The target is a bacterial glycosyltransferase.

Target sequence: MSNQVAAVVVTYNRKAILCQCLAAIHGQTRRPDRIIIMDNGSADGTYEELAAQGLLTADTVFVRFPRTGAPPGPSGRA

Starting nanobody, numbered sequentially: QVQLVESGGGLVQAGGSLRLSCAASERLSSNYLMGWFRQAPGKEREFVAAIVLGSGSSDYADSVKGRFTISRDNNKNTISLQMNSLKPEDTAVYYCAAWDLSYDDDYYGDEAHWGQGTQVTVSS

All structures and binding outcomes here come from computation, not measurement.

## Step 1: positions 103 and 107

Changing the binder from Y to H at both positions 103 and 107 leaves predicted binding essentially unchanged. Binder Y103 only grazes target R34, and H103 has no stable partner. In the same loop, CDR3, Y107 lies against target Y47, F62 and R64, while H107 contacts target V63 and forms a backbone hydrogen bond with target R64, which binder Y108 gives up. The trades may cancel out. The starting design remains the parent sequence.

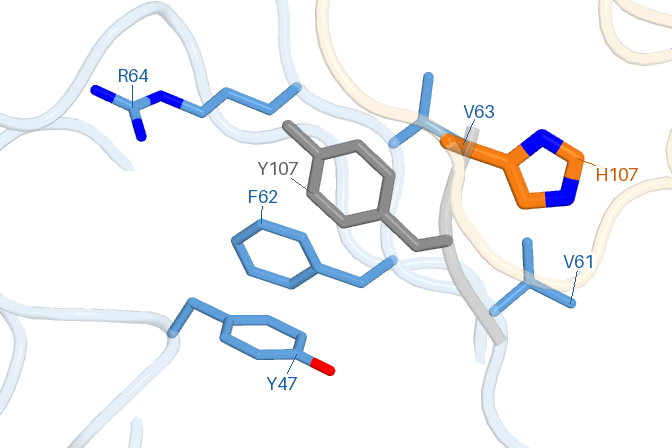
Y to H at position 107, with the old side chain gray, the new one orange, and target Y47 and V61 to R64 blue. Each close-up shows one of several predicted models, with close polar atoms joined by dashes; the discussion ignores those that don't recur across predictions.

## Step 2: positions 33 and 59

With L to V at position 33 and D to L at position 59, the design scores below the parent sequence. Binder L33 originally touches target M38 and V63, and binder D59 touches target V10. The variant cannot be placed reliably, so contacts cannot show which change is responsible. Both are dropped.

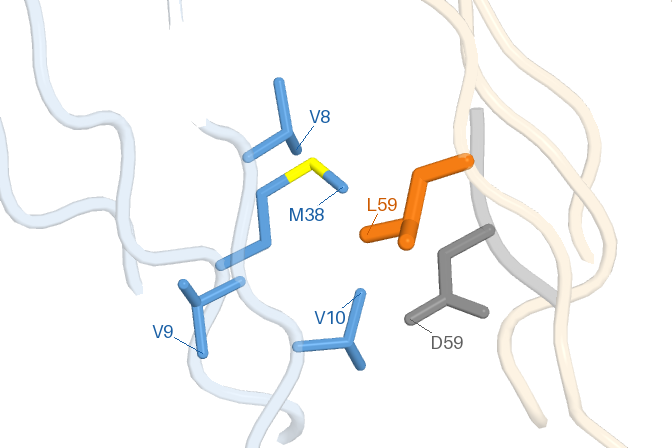
D to L at position 59, near target V8, V9, V10 and M38.

## Step 3: positions 99 and 106

W to F at position 99 plus D to V at position 106 scores level with the parent sequence. The smaller ring at 99 still reaches target V63 and F65. Binder V106 rests against target Y47 and R64, while the backbone bond to target F62 passes from binder position 106 to D105. Neither change is kept.

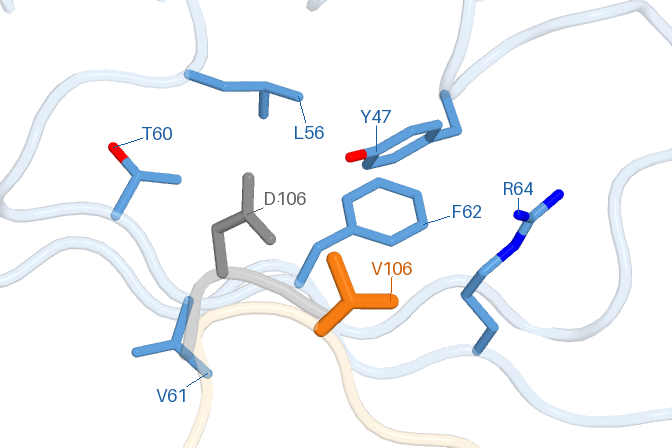
D to V at position 106, with target residues including Y47, F62 and R64.

## Step 4: positions 31 and 52

N to D at position 31, together with V to F at position 52, is predicted to boost binding. In CDR1, the new negative charge turns a hydrogen bond with target R34 into a salt bridge. In CDR2, valine reaches only target I36, whereas the larger phenylalanine covers target A6, R34 and I36. Either could explain the gain, which comes despite a lost salt bridge between binder E44 and target R67. Both enter the parent sequence.

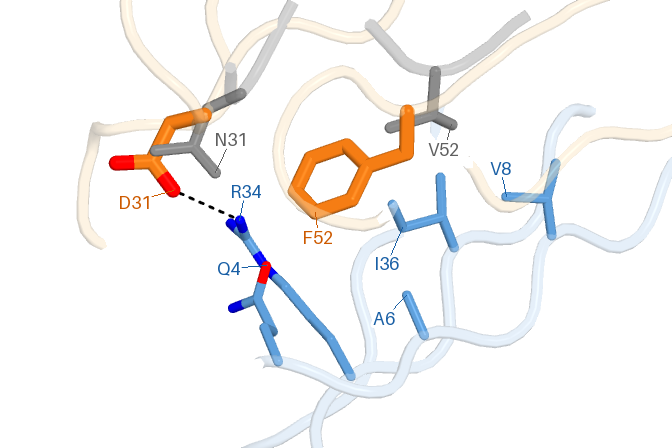
V to F at position 52 and N to D at position 31, near target A6, R34 and I36.

## Step 5: positions 54 and 108

Predicted binding is sharply reduced by G to S at position 54 with Y to M at position 108. Binder G54 only brushes target Q4, while binder Y108 lies on target V61 and V63 and pairs with the backbone of target F62 and R64. No dependable pose emerges for the variant. The loops may need glycine's flexibility, the aromatic ring, or both. The parent sequence stays.

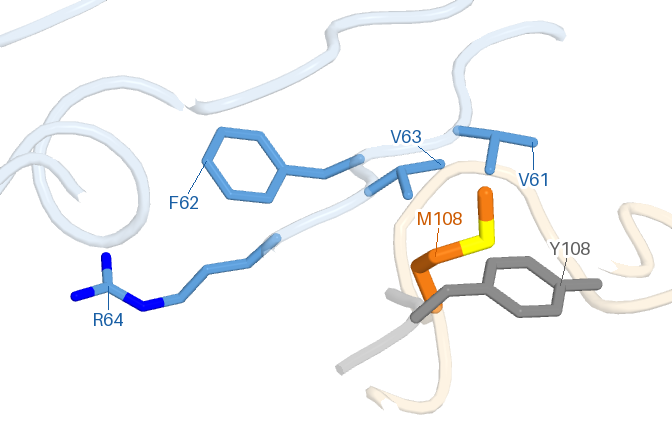
Y to M at position 108, overlaid on the earlier pose beside target V61 to R64.

## Step 6: position 106

With D to F at position 106, the design is predicted to bind more tightly. The aspartate offers a backbone bond to target F62, whereas phenylalanine nestles against target Y47, F62 and R64. Two aromatic rings and an arginine's long side chain plausibly suit a hydrophobic ring better than a short acid. This change comes alone, so it earns the credit and is carried forward.

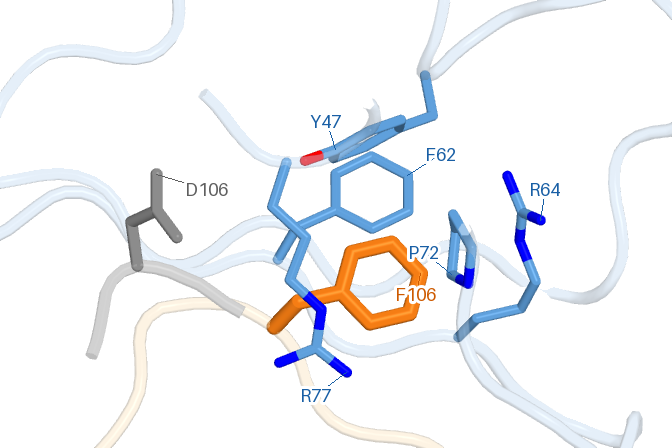
D to F at position 106, with the old binder overlaid on the new pose near target Y47, F62 and R64.

## Step 7: position 107

Y to F at position 107 makes no real difference to predicted binding. Binder Y107 now occupies the place Y108 held earlier, lying on target V61 and V63 and pairing with the backbone of target F62 and R64. Phenylalanine preserves all of this, suggesting that the hydroxyl is dispensable. The parent sequence keeps tyrosine.

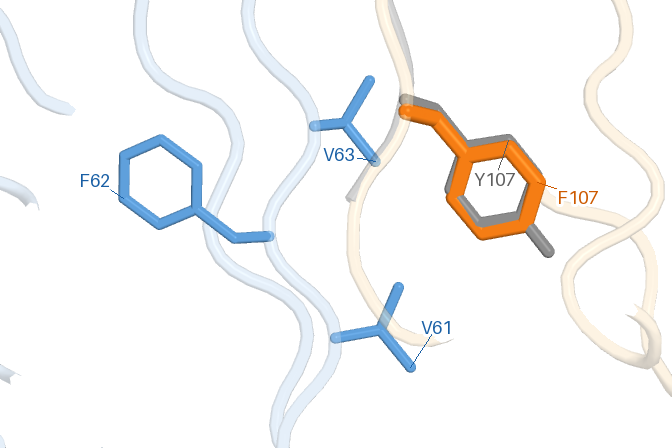
Y to F at position 107, with the old binder overlaid on the new pose beside target V61, F62 and V63.

## Step 8: positions 104 and 110

After D to T at position 104 and D to N at position 110, predicted binding is about the same. Either residue at 104 merely skims target V61. Binder D110 has no steady partner, and N110 only grazes target G76. Neither acid seems to contribute much in this pose, and the changes are set aside.

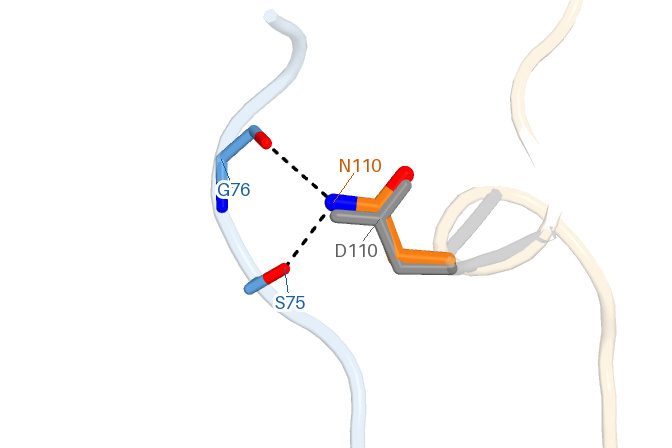
D to N at position 110, with the old binder overlaid on the new pose near target S75 and G76.

## Step 9: positions 57 and 108

S to G at position 57 with Y to L at position 108 is predicted to diminish binding. Binder S57 touches target A6 and hydrogen-bonds to its backbone; glycine has no hydroxyl and makes only glancing contact with target A6 and V8. Leucine at 108 keeps tyrosine's contact with target R64. The lost hydrogen bond is a plausible cause, though the lost ring may also matter. Both changes are discarded.

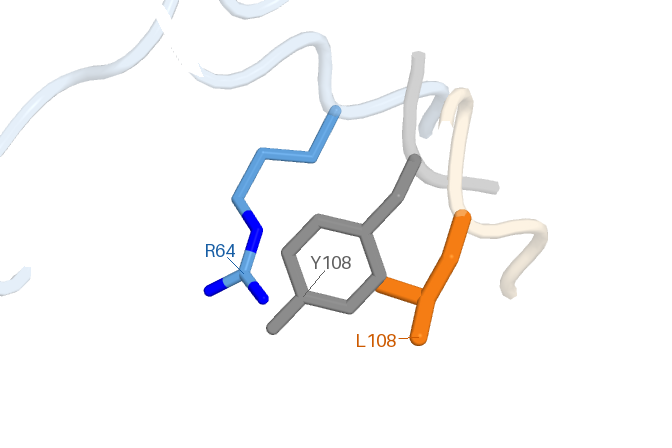
Y to L at position 108, with the old binder overlaid on the new pose beside target R64.

## Step 10: positions 104 and 106

Combining D to N at position 104 with F to L at position 106 scores on a par with the parent sequence, which is retained. Position 104 still just skims target V61. Binder L106 holds target Y47 and F62 but loses R64, while salt bridges appear from binder D62 and D110 to target R14 and R77, respectively. Hydrophobic bulk may matter more than aromaticity at 106.

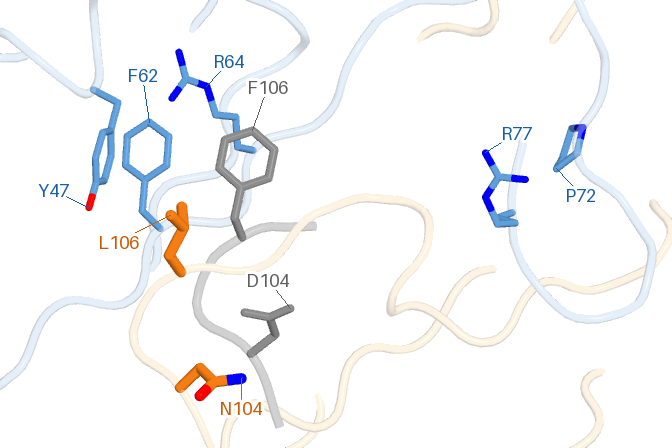
F to L at position 106 and D to N at position 104, near target Y47, F62, R64 and R77.

## Step 11: positions 55 and 107

The variant with S to Y at position 55 and Y to H at position 107 is predicted to bind more weakly. Serine at 55 hardly reaches target Q4 and A6, while tyrosine contacts both, plus target V5 and D33. Histidine at 107 keeps the backbone bonds but loses target V61. Its smaller, more polar ring may cover the valines poorly, although it was tolerated in step 1, so the bulk at 55 could also be responsible. Neither is kept.

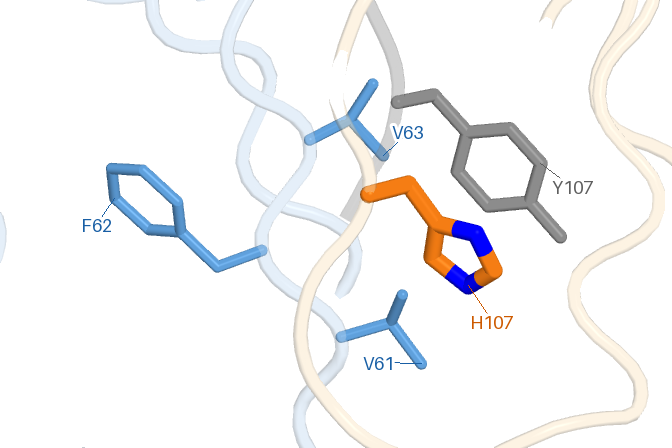
Y to H at position 107, beside target V61, F62 and V63.

## Step 12: position 104

Predicted binding is improved by D to Y at position 104. Like aspartate, tyrosine grazes target V61, and it adds light touches on target S75, G76 and R77. Elsewhere, binder D62 gains a salt bridge to target R14, and binder Y108 and D110 settle against target R67. The ring's own faint contacts explain little, so the benefit may be partly indirect. Y104 joins the parent sequence.

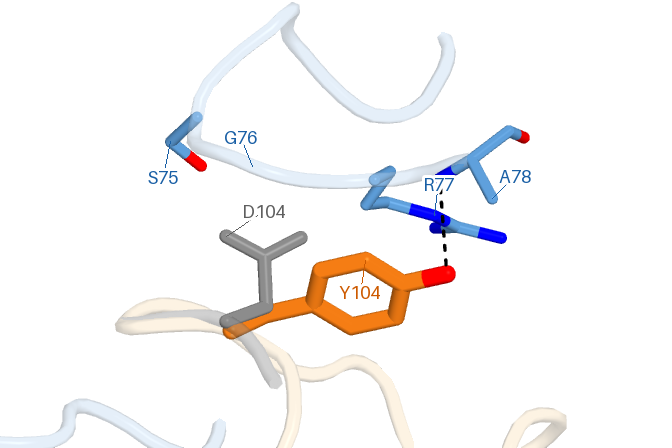
D to Y at position 104, near target S75 to A78.

## Step 13: position 111

E to A at position 111 scores far below the parent sequence. The glutamate forms a salt bridge with target R77, while alanine finds no lasting contact. The binder shifts, and its F106 loses target R64. That charge pair probably helps hold CDR3 in place, and E111 stays.

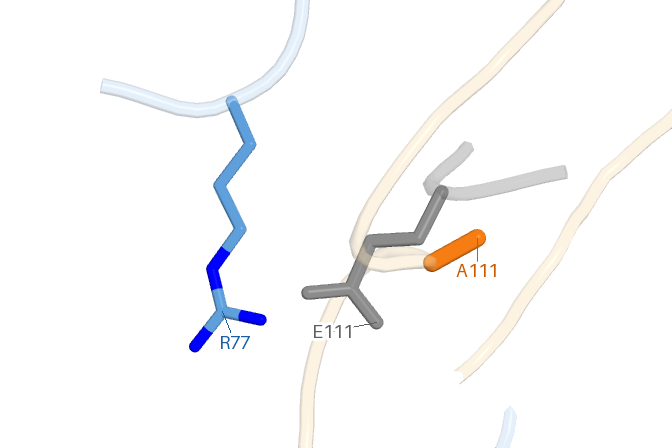
E to A at position 111, beside target R77.

## Step 14: position 107

Y to D at position 107 is predicted to diminish binding greatly. Tyrosine's cover over target V61 and V63 disappears along with its backbone bonds, leaving aspartate in faint contact with target F62. The pose moves, and binder D105 and F106 also lose their hold on target F62. A short, charged side chain probably fits this hydrophobic strand poorly. The change is rejected.

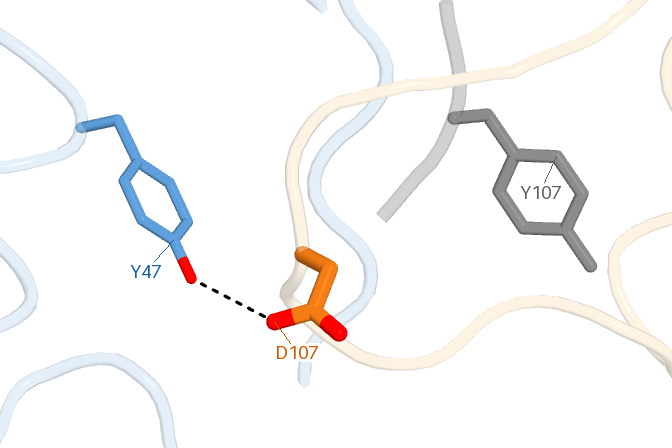
Y to D at position 107, with the old binder overlaid on the new pose and target Y47 drawn.

## Step 15: positions 55 and 110

S to V at position 55 with D to E at position 110 scores above the parent sequence. Valine fits against target Q4 and A6, which serine only brushes. Glutamate keeps the salt bridge that binder D110 by now makes with target R67, and its extra length may ease the geometry. Their contributions cannot be separated, and both are carried forward.

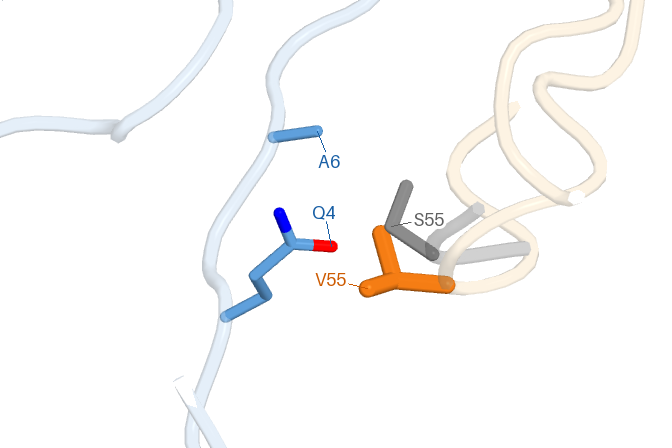
S to V at position 55, beside target Q4 and A6.

## Step 16: position 33

With L to K at position 33, the design is predicted to bind far more weakly. Leucine rests on target I36, and the lysine variant has no trustworthy pose. Burying a charge against this nonpolar surface is a likely cost, and L33 stays.

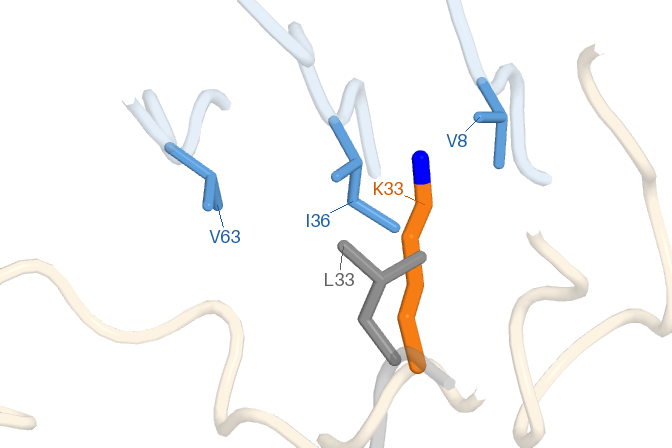
L to K at position 33, overlaid on the earlier pose near target V8, I36 and V63.

## What the predictions favor

The best design comes from step 15 and is predicted to bind far more tightly than the start, with a confidently modelled interface. Its new residues are D31, F52, V55, Y104, F106 and E110.

Final sequence: QVQLVESGGGLVQAGGSLRLSCAASERLSSDYLMGWFRQAPGKEREFVAAIFLGVGSSDYADSVKGRFTISRDNNKNTISLQMNSLKPEDTAVYYCAAWDLSYYDFYYGEEAHWGQGTQVTVSS

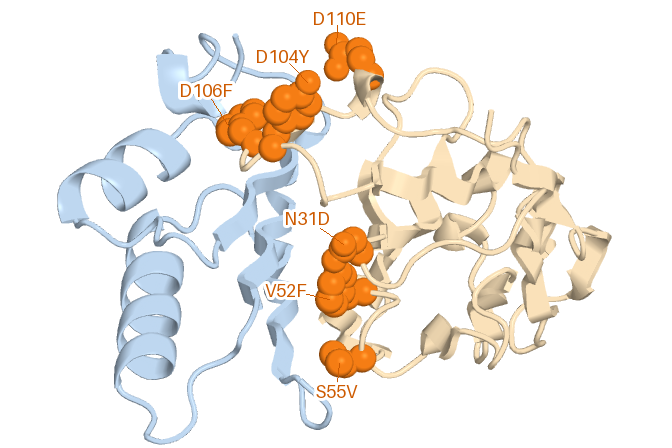
The final complex, with the target pale blue, the binder pale orange and changed side chains as orange spheres.

The predictions favor a CDR3 whose backbone pairs with target F62 and R64, here through binder positions 105, 107 and 109. Alongside, they favor a large hydrophobic residue at 106, tyrosine or phenylalanine at 107, and tyrosine at 104.

Binder L33, F37, F47, F52, W99 and L101 cover the target's nonpolar strand surface, with compact V55 and hydrogen-bonding S57 beside target A6. Acids at binder positions 31, 62, 110 and 111 meet target R34, R14, R67 and R77, respectively, though only the one at 111 was tested alone.

The clearest things to avoid are lysine at 33, aspartate at 107 and loss of the acid at 111. Replacing binder Y108 also looks risky, although both attempts came with a second change.